# Side-chain swaps in a minibinder for a DUF1934 protein

The target, a DUF1934 domain-containing protein from Bacillota: MCYNPIYKRTKILYNGEDRIIVEHCEIEIRTHTAGKVSLYRAKGLLETGGTGLCVTYPHEGETVVLRFEENVLVMERNSLSMRFERGEATKALIRAAGREGTLPLRTRYCALERSQDHHKITLKYELGDPAQKFILSIRIVPSSEER

The starting binder, 94 residues long: NEKEKEEVVALILKVIESIKNDDFELAFAIFQLIKEVIKESENPIDLKEHFQKEFPKKFKEKVKAEPKSFTKKKVDKALDLQGQFANFYQELKQ

The predicted pose of the binder on its target:
């Protein structure tokens, strides 16, 4: 079978219906917080398989990994790690300037919508104490560009 | 002490860099971490006053150095965090 040799975690299990497809993508993240909107766009790599996806893209000189499986979104970057699961009280892990800490994290909504030409993750969560609300729309558009 | 003040300034610079890059989630997360550092410090009132002096100073310096990188939205975000910090200060005095 043809693997994308750039990605070591890639595994294709055709007869088990467990396929991982790796392709270039464009990412748009719209964040609403404190009455303000920010927009971030990047190029990244999209891995899809079964009912999940994983997106990798750069931000502030860090590699960000977004992993969505079974209605749970995990965001990992060197400075910040967050697990989003509706109905669960979790903790964000923060590292900055040699200091580490945690913040309470509560997820109000976390869902993936799949369309023929894009993926969309909608996320509503509260971070910290006192809590501040964040509403994110993450749009992922696969590229037709060769690997 | 002086080590704690240096840590707060280093964290301030990280907040400002995150704002510059439209990373408002990280900026807020680090800002919350600063509040915890101050609460756990040897002299929370002194360190809080140090933050209040240094945050606008460092932000103004950064804007002067890179004026095109700081839109009105980013300036407004910095002011929002500064306002949130003023409320935190009031809570500590009570």
């Amino acid at each position: 079978m043809c693997y994308n040799p750039i990605y070591k975690r890639t595994k294709i299990l055709y007869n088990g219906e467990d396929r991982i497809i790796v392709e270039h993508c464009e990412i748009e993240i719209r964040t609403h917080t404190a009455g303000k909107v920010s927009l971030y766009r990047a190029k990244g790599l999209l891995e899809t398989g079964g009912t999940g996806l994983c997106v990798t893209y750069p931000h502030e000189g860090e590699t960000v990994v977004l992993r969505f499986e079974e209605n749970v979104l995990v965001m990992e970057r060197n400075s910040l790690s967050m697990r989003f699961e509706r109905g669960e009280a979790t903790k964000a892990l923060i590292r900055a300037a040699g200091r580490e800490g945690t913040l309470p994290l509560r997820t109000r909504y976390c869902a993936l919508e799949r369309s023929q030409d894009h993926h969309k993750i909608t996320l509503k969560y509260e971070l910290g104490d006192p809590a501040q609300k964040f509403i994110l729309s993450i749009r992922i558009v696969p590229s037709s560009e060769e690997r | 002490n002086e080590k704690e003040k240096e840590e707060v300034v280093a964290l301030i610079l990280k907040v400002i860099e995150s704002i510059k890059n439209d990373d408002f989630e990280l900026a807020f997360a680090i800002f919350q971490l600063i509040k915890e550092v101050i609460k756990e410090s040897e002299n929370p009132i002194d360190l809080k006053e140090h933050f209040q002096k240094e945050f606008p100073k460092k932000f103004k310096e950064k804007v002067k150095a890179e004026p095109k990188s700081f839109t009105k939205k980013k300036v407004d975000k910095a002011l929002d965090l500064q306002g949130q910090f003023a409320n935190f200060y009031q809570e500590l005095k009570q």

The site is built mostly from strands. The target's Ile94, Leu103, Leu127 and Phe134 form a nonpolar surface for the binder's helix 2. Charged target residues also line the site: Glu60, Glu62 and Arg77 near the start of that helix, Arg99 near its end, and Lys36 beside binder helix 4.

Every structure and reported effect rests on computation, not measurement. Each design makes swaps in the template, the best binder so far, which is initially the starting sequence.

## Aspartate 23 to histidine, leucine 33 to tyrosine

As a variant of the template, the His23 and Tyr33 design is predicted to be a much weaker binder. In the template, the loop residue Asp23 forms a salt bridge with target Arg77, and Leu33 in helix 2 rests against target Arg99. The variant cannot be placed reliably on the target, so its contacts offer no explanation.

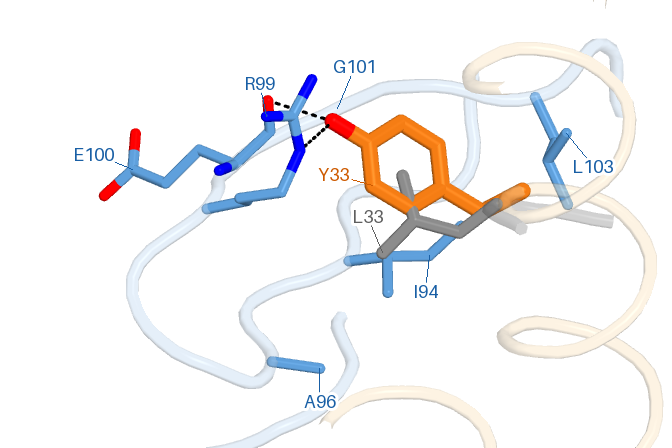
Leucine 33 (gray) to tyrosine (orange), with target residues including Ile94 and Arg99 in blue. Each close-up shows one of several predicted models, with close polar atoms joined by dashes; some don't hold up in repeat predictions, and the text doesn't count them.

## Leucine 33 to isoleucine

Weaker binding is computed for isoleucine at 33. It keeps the contact with target Arg99 and adds target Ile94 and Gly101, so more neighbors need not mean a better fit. Isoleucine branches closer to the backbone than leucine, which may suit this helical position less well.

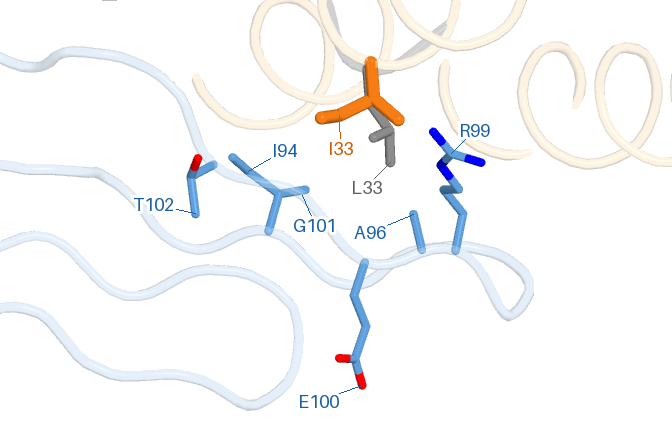
Leucine 33 to isoleucine, beside target Ile94, Arg99 and Gly101.

## Aspartate 23 to arginine, glutamate 25 to aspartate

Predicted binding with Arg23 and Asp25 is severely impaired. Arg23 pairs with target Glu62, but puts a positive charge beside target Arg77, formerly a salt-bridge partner. In helix 2, Glu25 hydrogen-bonds to target Tyr125 and lies against target Phe134 and Leu136, whereas the shorter aspartate scarcely reaches that surface. Either swap could account for the loss.

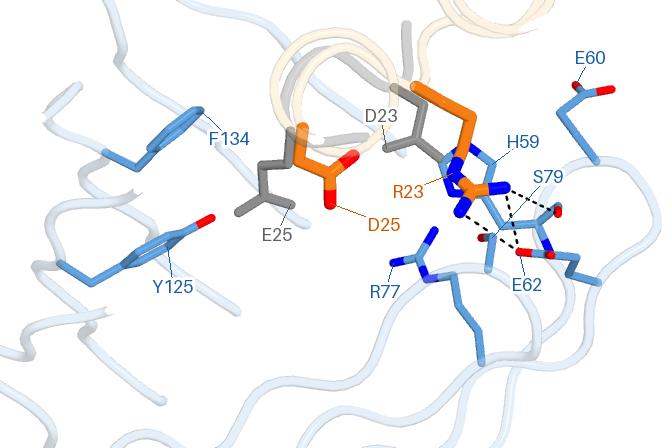
Aspartate 23 to arginine and glutamate 25 to aspartate, with target Glu62, Arg77, Tyr125 and Phe134.

## Alanine 29 to isoleucine, glutamine 32 to methionine

The Ile29 and Met32 design is modelled as a weaker binder than the template. Midway along helix 2, Ala29 meets target Ile94 and Gln32 meets target Leu103. Both replacements reach further target residues, including Leu127, but the binder shifts and its Glu25 loses the hydrogen bond to target Tyr125. Added bulk may be displacing the helix.

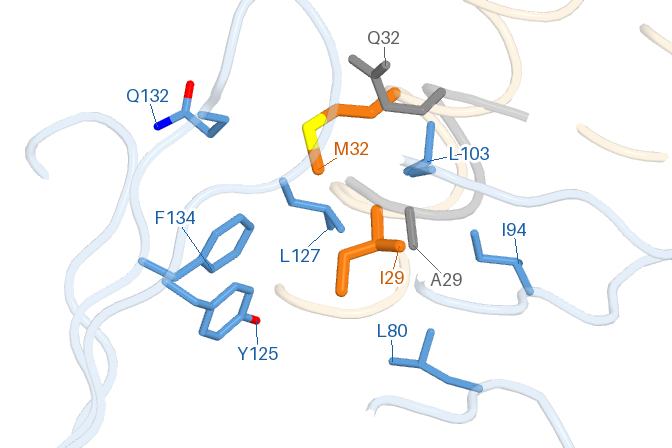
Alanine 29 to isoleucine and glutamine 32 to methionine, with target Ile94, Leu103 and Leu127.

## Serine 18 to aspartate, leucine 33 to phenylalanine

The computed result for Asp18 with Phe33 is weaker binding. Ser18 in helix 1 only grazes target Glu60, and aspartate brings a like charge against it. Phe33 spreads over target Ile94 and Arg99 through Gly101, while binder Ile30 loses target Ala96. Repulsion and crowding are both plausible causes.

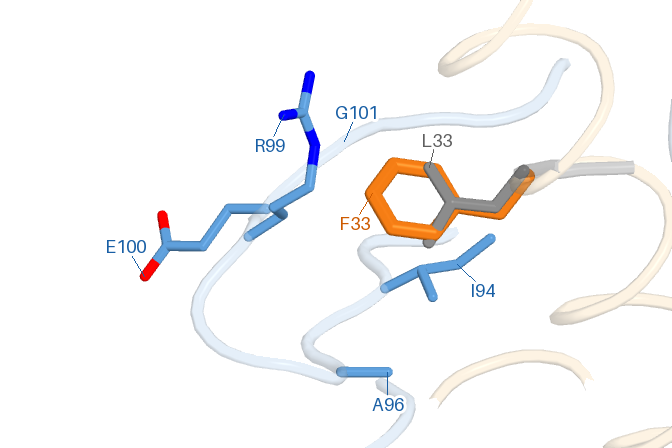
Leucine 33 to phenylalanine, with target Ile94, Ala96 and Arg99.

## Serine 18 to arginine, phenylalanine 28 to leucine

Binding with Arg18 and Leu28 is predicted to be impaired. Arginine sets a positive charge near target Arg77. In helix 2, Leu28 keeps the ring's target partners, Leu127, Gln132 and Phe134, but may cover them less fully. The two effects cannot be separated.

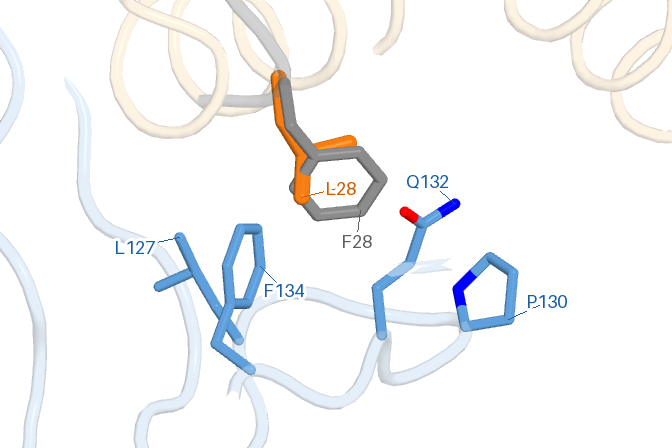
Phenylalanine 28 to leucine, against target Leu127, Gln132 and Phe134.

## Alanine 29 to isoleucine, lysine 77 to leucine

The design with Ile29 and Leu77 is expected to be a weaker binder. Ile29 extends beyond target Ile94 to Leu80, Met82, Leu103 and Leu127, while binder Leu26 loses target Ser79. In helix 4, Leu77 meets target Lys36, where the original lysine made only glancing contact with the target. Crowding at 29 may outweigh the added packing.

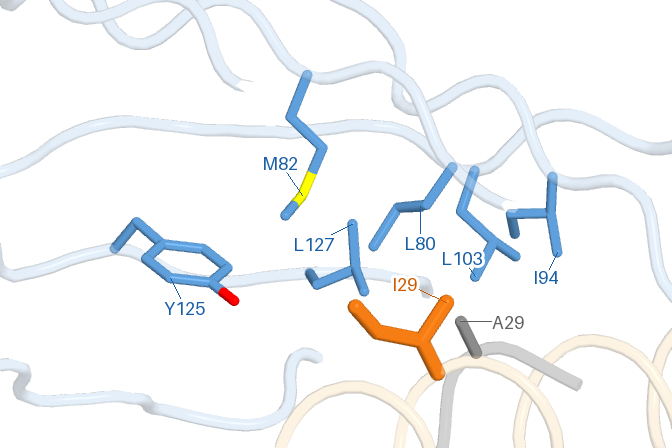
Alanine 29 to isoleucine, among target Leu80, Met82, Ile94 and Leu127.

## Leucine 26 to aspartate, glutamine 84 to phenylalanine

Much weaker binding is computed for Asp26 with Phe84. Position 26 in helix 2 trades packing against target Ser79 for a hydrogen bond to it, but the new carboxylate may be unwelcome near target Glu60. In helix 4, Phe84 leans on target Pro130 and cannot make glutamine's hydrogen bond to target Gln132.

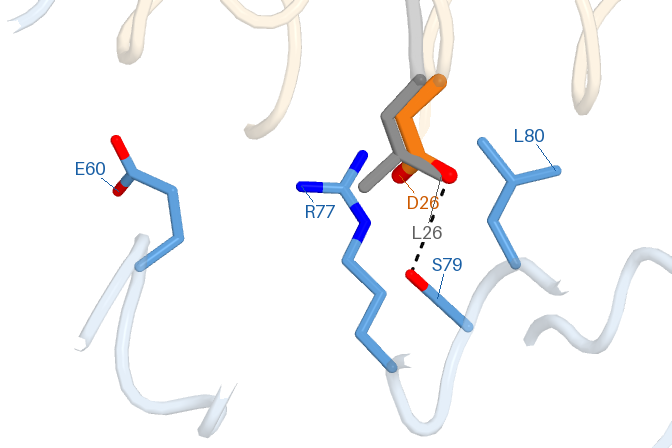
Leucine 26 to aspartate, near target Glu60, Arg77 and Ser79.

## Alanine 29 to isoleucine

Modelled binding with Ile29 alone is severely impaired. No reliable arrangement of the complex emerges, so the new contacts are unknown. All three designs containing Ile29 fall behind, suggesting that the space against target Ile94 suits a small side chain. Why the paired versions suffer less is unclear.

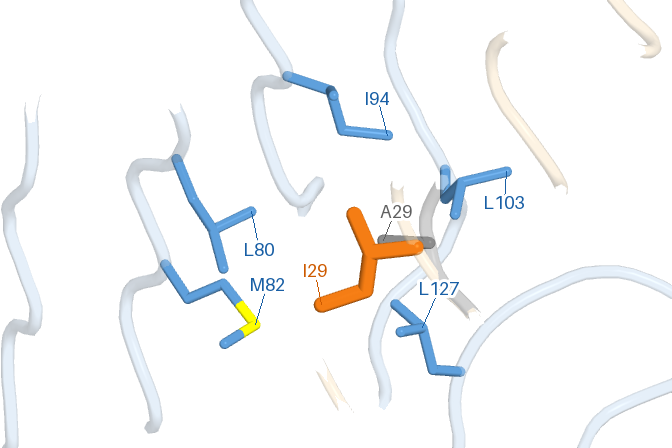
Alanine 29 to isoleucine, with target Leu80, Ile94 and Leu103.

## Glutamate 25 to isoleucine

As a variant of the template, the Ile25 design is predicted to be about equally effective. It gives up the hydrogen bond to target Tyr125, keeps target Phe134 and Leu136, and adds target Thr31. Reaching this nonpolar patch may matter more than carrying a charge. The template retains glutamate.

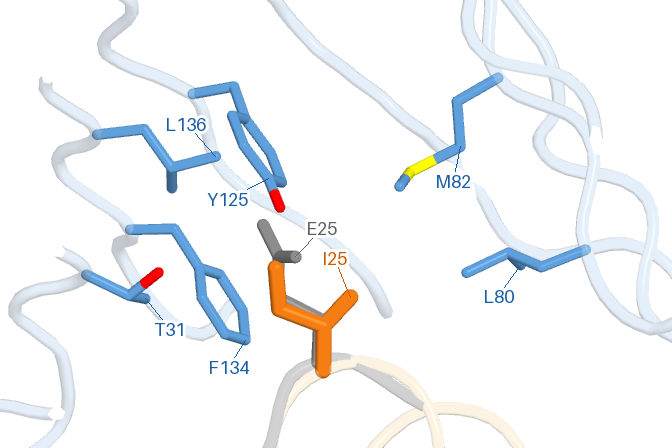
Glutamate 25 to isoleucine, with target Thr31, Tyr125, Phe134 and Leu136.

## Aspartate 23 to tyrosine, valine 37 to tyrosine

Tyrosines at 23 and 37 give much weaker computed binding. Tyr23 replaces the salt bridge to target Arg77 with packing and a hydrogen bond, while Tyr37 in helix 2 touches target Arg99 as valine does. Elsewhere, hydrogen bonds to target Tyr125 and Gln132 disappear. The lost charge pair may contribute, although neither swap is tested alone.

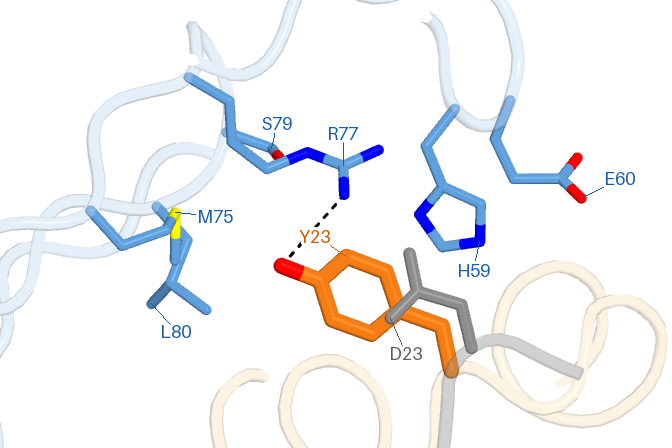
Aspartate 23 to tyrosine, beside target His59, Glu60 and Arg77.

## Lysine 77 to phenylalanine

Predicted binding with Phe77 is greatly improved. Lysine only brushes target Thr33 and Gln132, whereas the ring settles against Thr33. Binder Phe24 now meets that threonine too, binder Glu25 packs against target Tyr125, and binder Ser18 hydrogen-bonds to target Glu60. The two rings probably form a small hydrophobic cluster, and removing a positive charge near target Lys36 may also help. This design becomes the template.

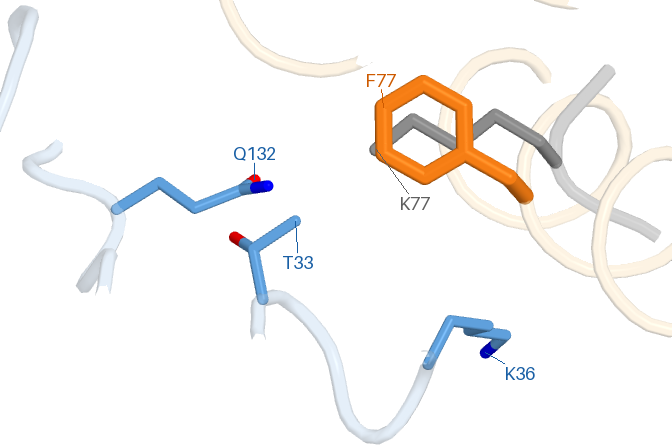
Lysine 77 to phenylalanine, with target Thr33, Lys36 and Gln132.

## Glutamate 17 to glutamine, glutamate 25 to glutamine

The Gln17 and Gln25 design is modelled as binding about as well as the new template. Position 17 in helix 1 stays at the fringe of target Glu60. Gln25 loses target Leu136 but keeps target Phe134 and the hydrogen bond to target Tyr125, again suggesting that charge is dispensable here. Neither swap is kept.

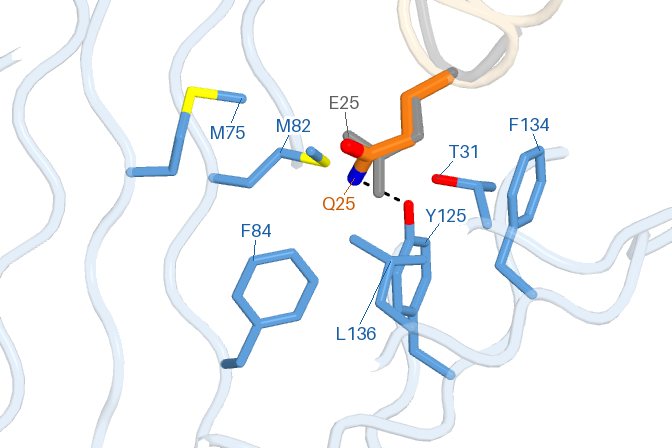
Glutamate 25 to glutamine, with target Tyr125, Phe134 and Leu136.

## Serine 18 to alanine

Essentially unaltered binding is computed for alanine at 18. Removing the hydroxyl removes the hydrogen bond to target Glu60, while others appear from binder Asp23 to target His59 and from binder Gln32 to the backbone of target Asp129. The serine's bond seems either minor or readily offset. The template stands.

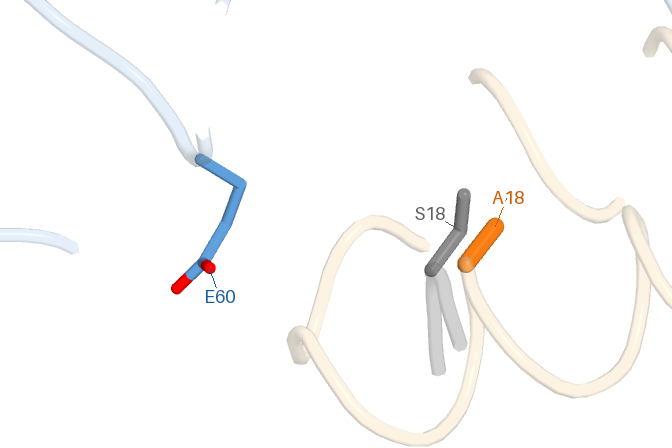
Serine 18 to alanine, near target Glu60.

## Leucine 33 to tryptophan

Binding with Trp33 is expected to be impaired. Leucine in this template touches target Ile94 and Arg99, and the indole adds target Glu100 and Gly101. These contacts alone do not explain the decline. Taken with the isoleucine result, it suggests that leucine's shape matters more than wider coverage.

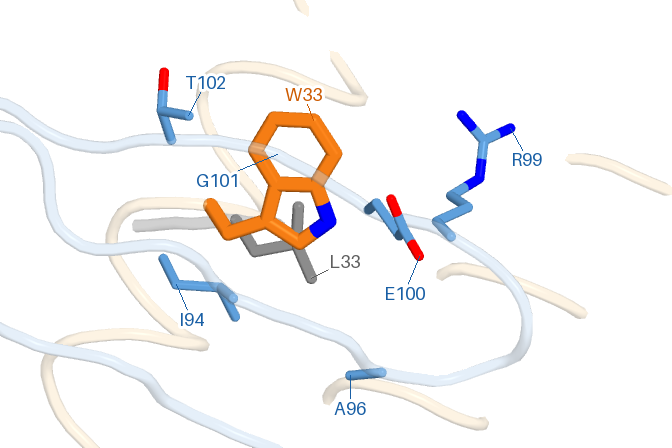
Leucine 33 to tryptophan, with target Ile94, Arg99, Glu100 and Gly101.

## Leucine 26 to lysine, glutamate 36 to isoleucine

As a variant of the template, the Lys26 and Ile36 design is a stronger predicted binder. Leu26 lies against target Ser79 and Leu80. Lysine hydrogen-bonds to that serine and forms salt bridges with target Glu60 and Glu62, which plausibly outweigh its closeness to target Arg77. Further along helix 2, Glu36 has no lasting contact and Ile36 merely skims target Thr102 and Leu103. Their shares of the gain are unresolved, and both swaps enter the template.

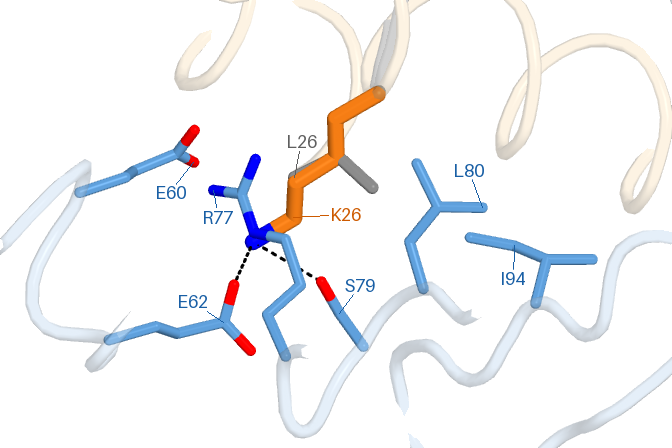
Leucine 26 to lysine, among target Glu60, Glu62, Arg77 and Ser79.

## Leucine 11 to valine

The computed effect of valine at 11 is weaker binding. From helix 1, leucine covers target Ala96 and Ala97. Valine, one carbon shorter, hardly reaches them. Such small target side chains probably leave the binder to span the gap, and leucine stays.

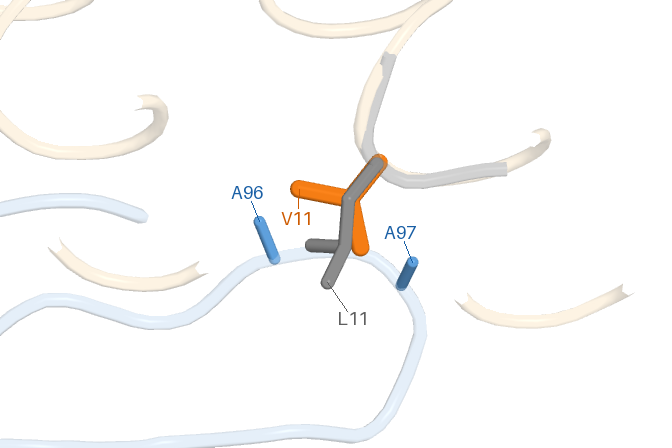
Leucine 11 to valine, opposite target Ala96 and Ala97.

## Lysine 48 to alanine, lysine 73 to aspartate

Modelled binding with Ala48 and Asp73 is improved. Position 48 in helix 3 has no persistent target contact in either form. In helix 4, Lys73 only skirts the target strand from Lys36 to Leu39, while aspartate lies against target Lys36 and hydrogen-bonds to the backbone of target Val37. That target lysine also gains packing from binder Phe24 and a salt bridge with binder Asp80. A more acidic helix face probably suits it, though neither swap is isolated. Both are carried forward.

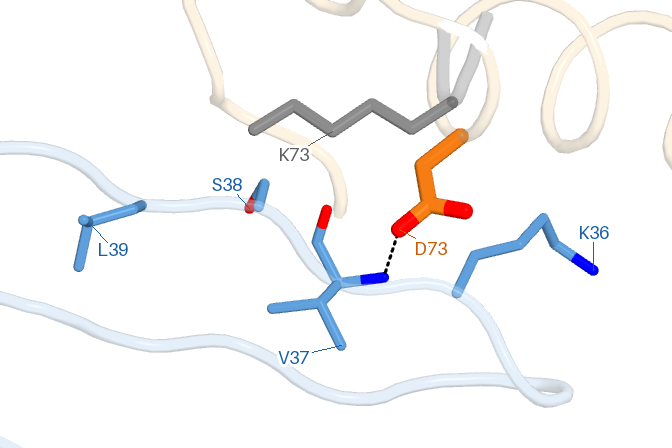
Lysine 73 to aspartate, along target Lys36, Val37, Ser38 and Leu39.

## The resulting binder and what the target favors

The best design combines lysine 77 to phenylalanine, leucine 26 to lysine, glutamate 36 to isoleucine, lysine 48 to alanine and lysine 73 to aspartate. Its interface is modelled with confidence, and it is predicted to bind far more strongly than the start.

Its sequence: NEKEKEEVVALILKVIESIKNDDFEKAFAIFQLIKIVIKESENPIDLAEHFQKEFPKKFKEKVKAEPKSFTKDKVDFALDLQGQFANFYQELKQ

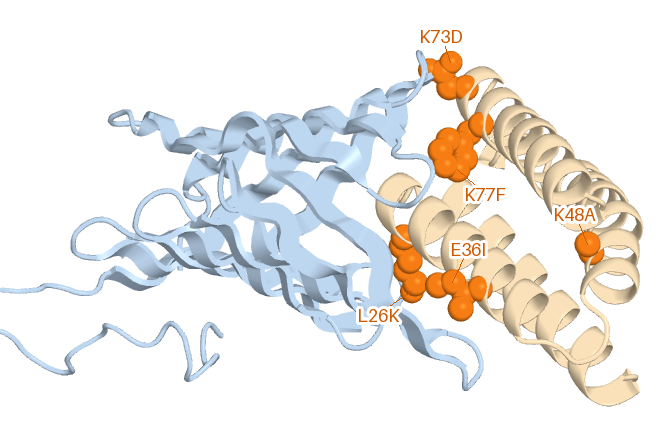
The final complex, with the target pale blue, the binder pale orange and the side chains that differ from the start as orange spheres.

The predictions favor a closely fitted helix 2: phenylalanine at 28 against target Leu127 and Phe134, a small alanine at 29 against target Ile94, and leucine at 33 by target Arg99. Binder position 25 accepts glutamate, glutamine or isoleucine, all of which reach target Phe134. In helix 1, position 11 benefits from leucine's length, while serine or alanine serves at 18.

In helix 4, the clearest predicted gain from a single swap comes from an aromatic ring at 77 against target Thr33. Paired swaps point, less directly, to matched polar groups: aspartate at 23 for target Arg77, lysine at 26 for target Glu60 and Glu62, aspartate at 73 near target Lys36, and glutamine at 84 for target Gln132.

The predictions disfavor added bulk at binder position 29, isoleucine or aromatic rings at 33, and shortening at 11. With the caution due to paired swaps, they also argue against a charge at 18, replacing Asp23, smaller side chains such as aspartate at 25 or leucine at 28, and an acid at 26.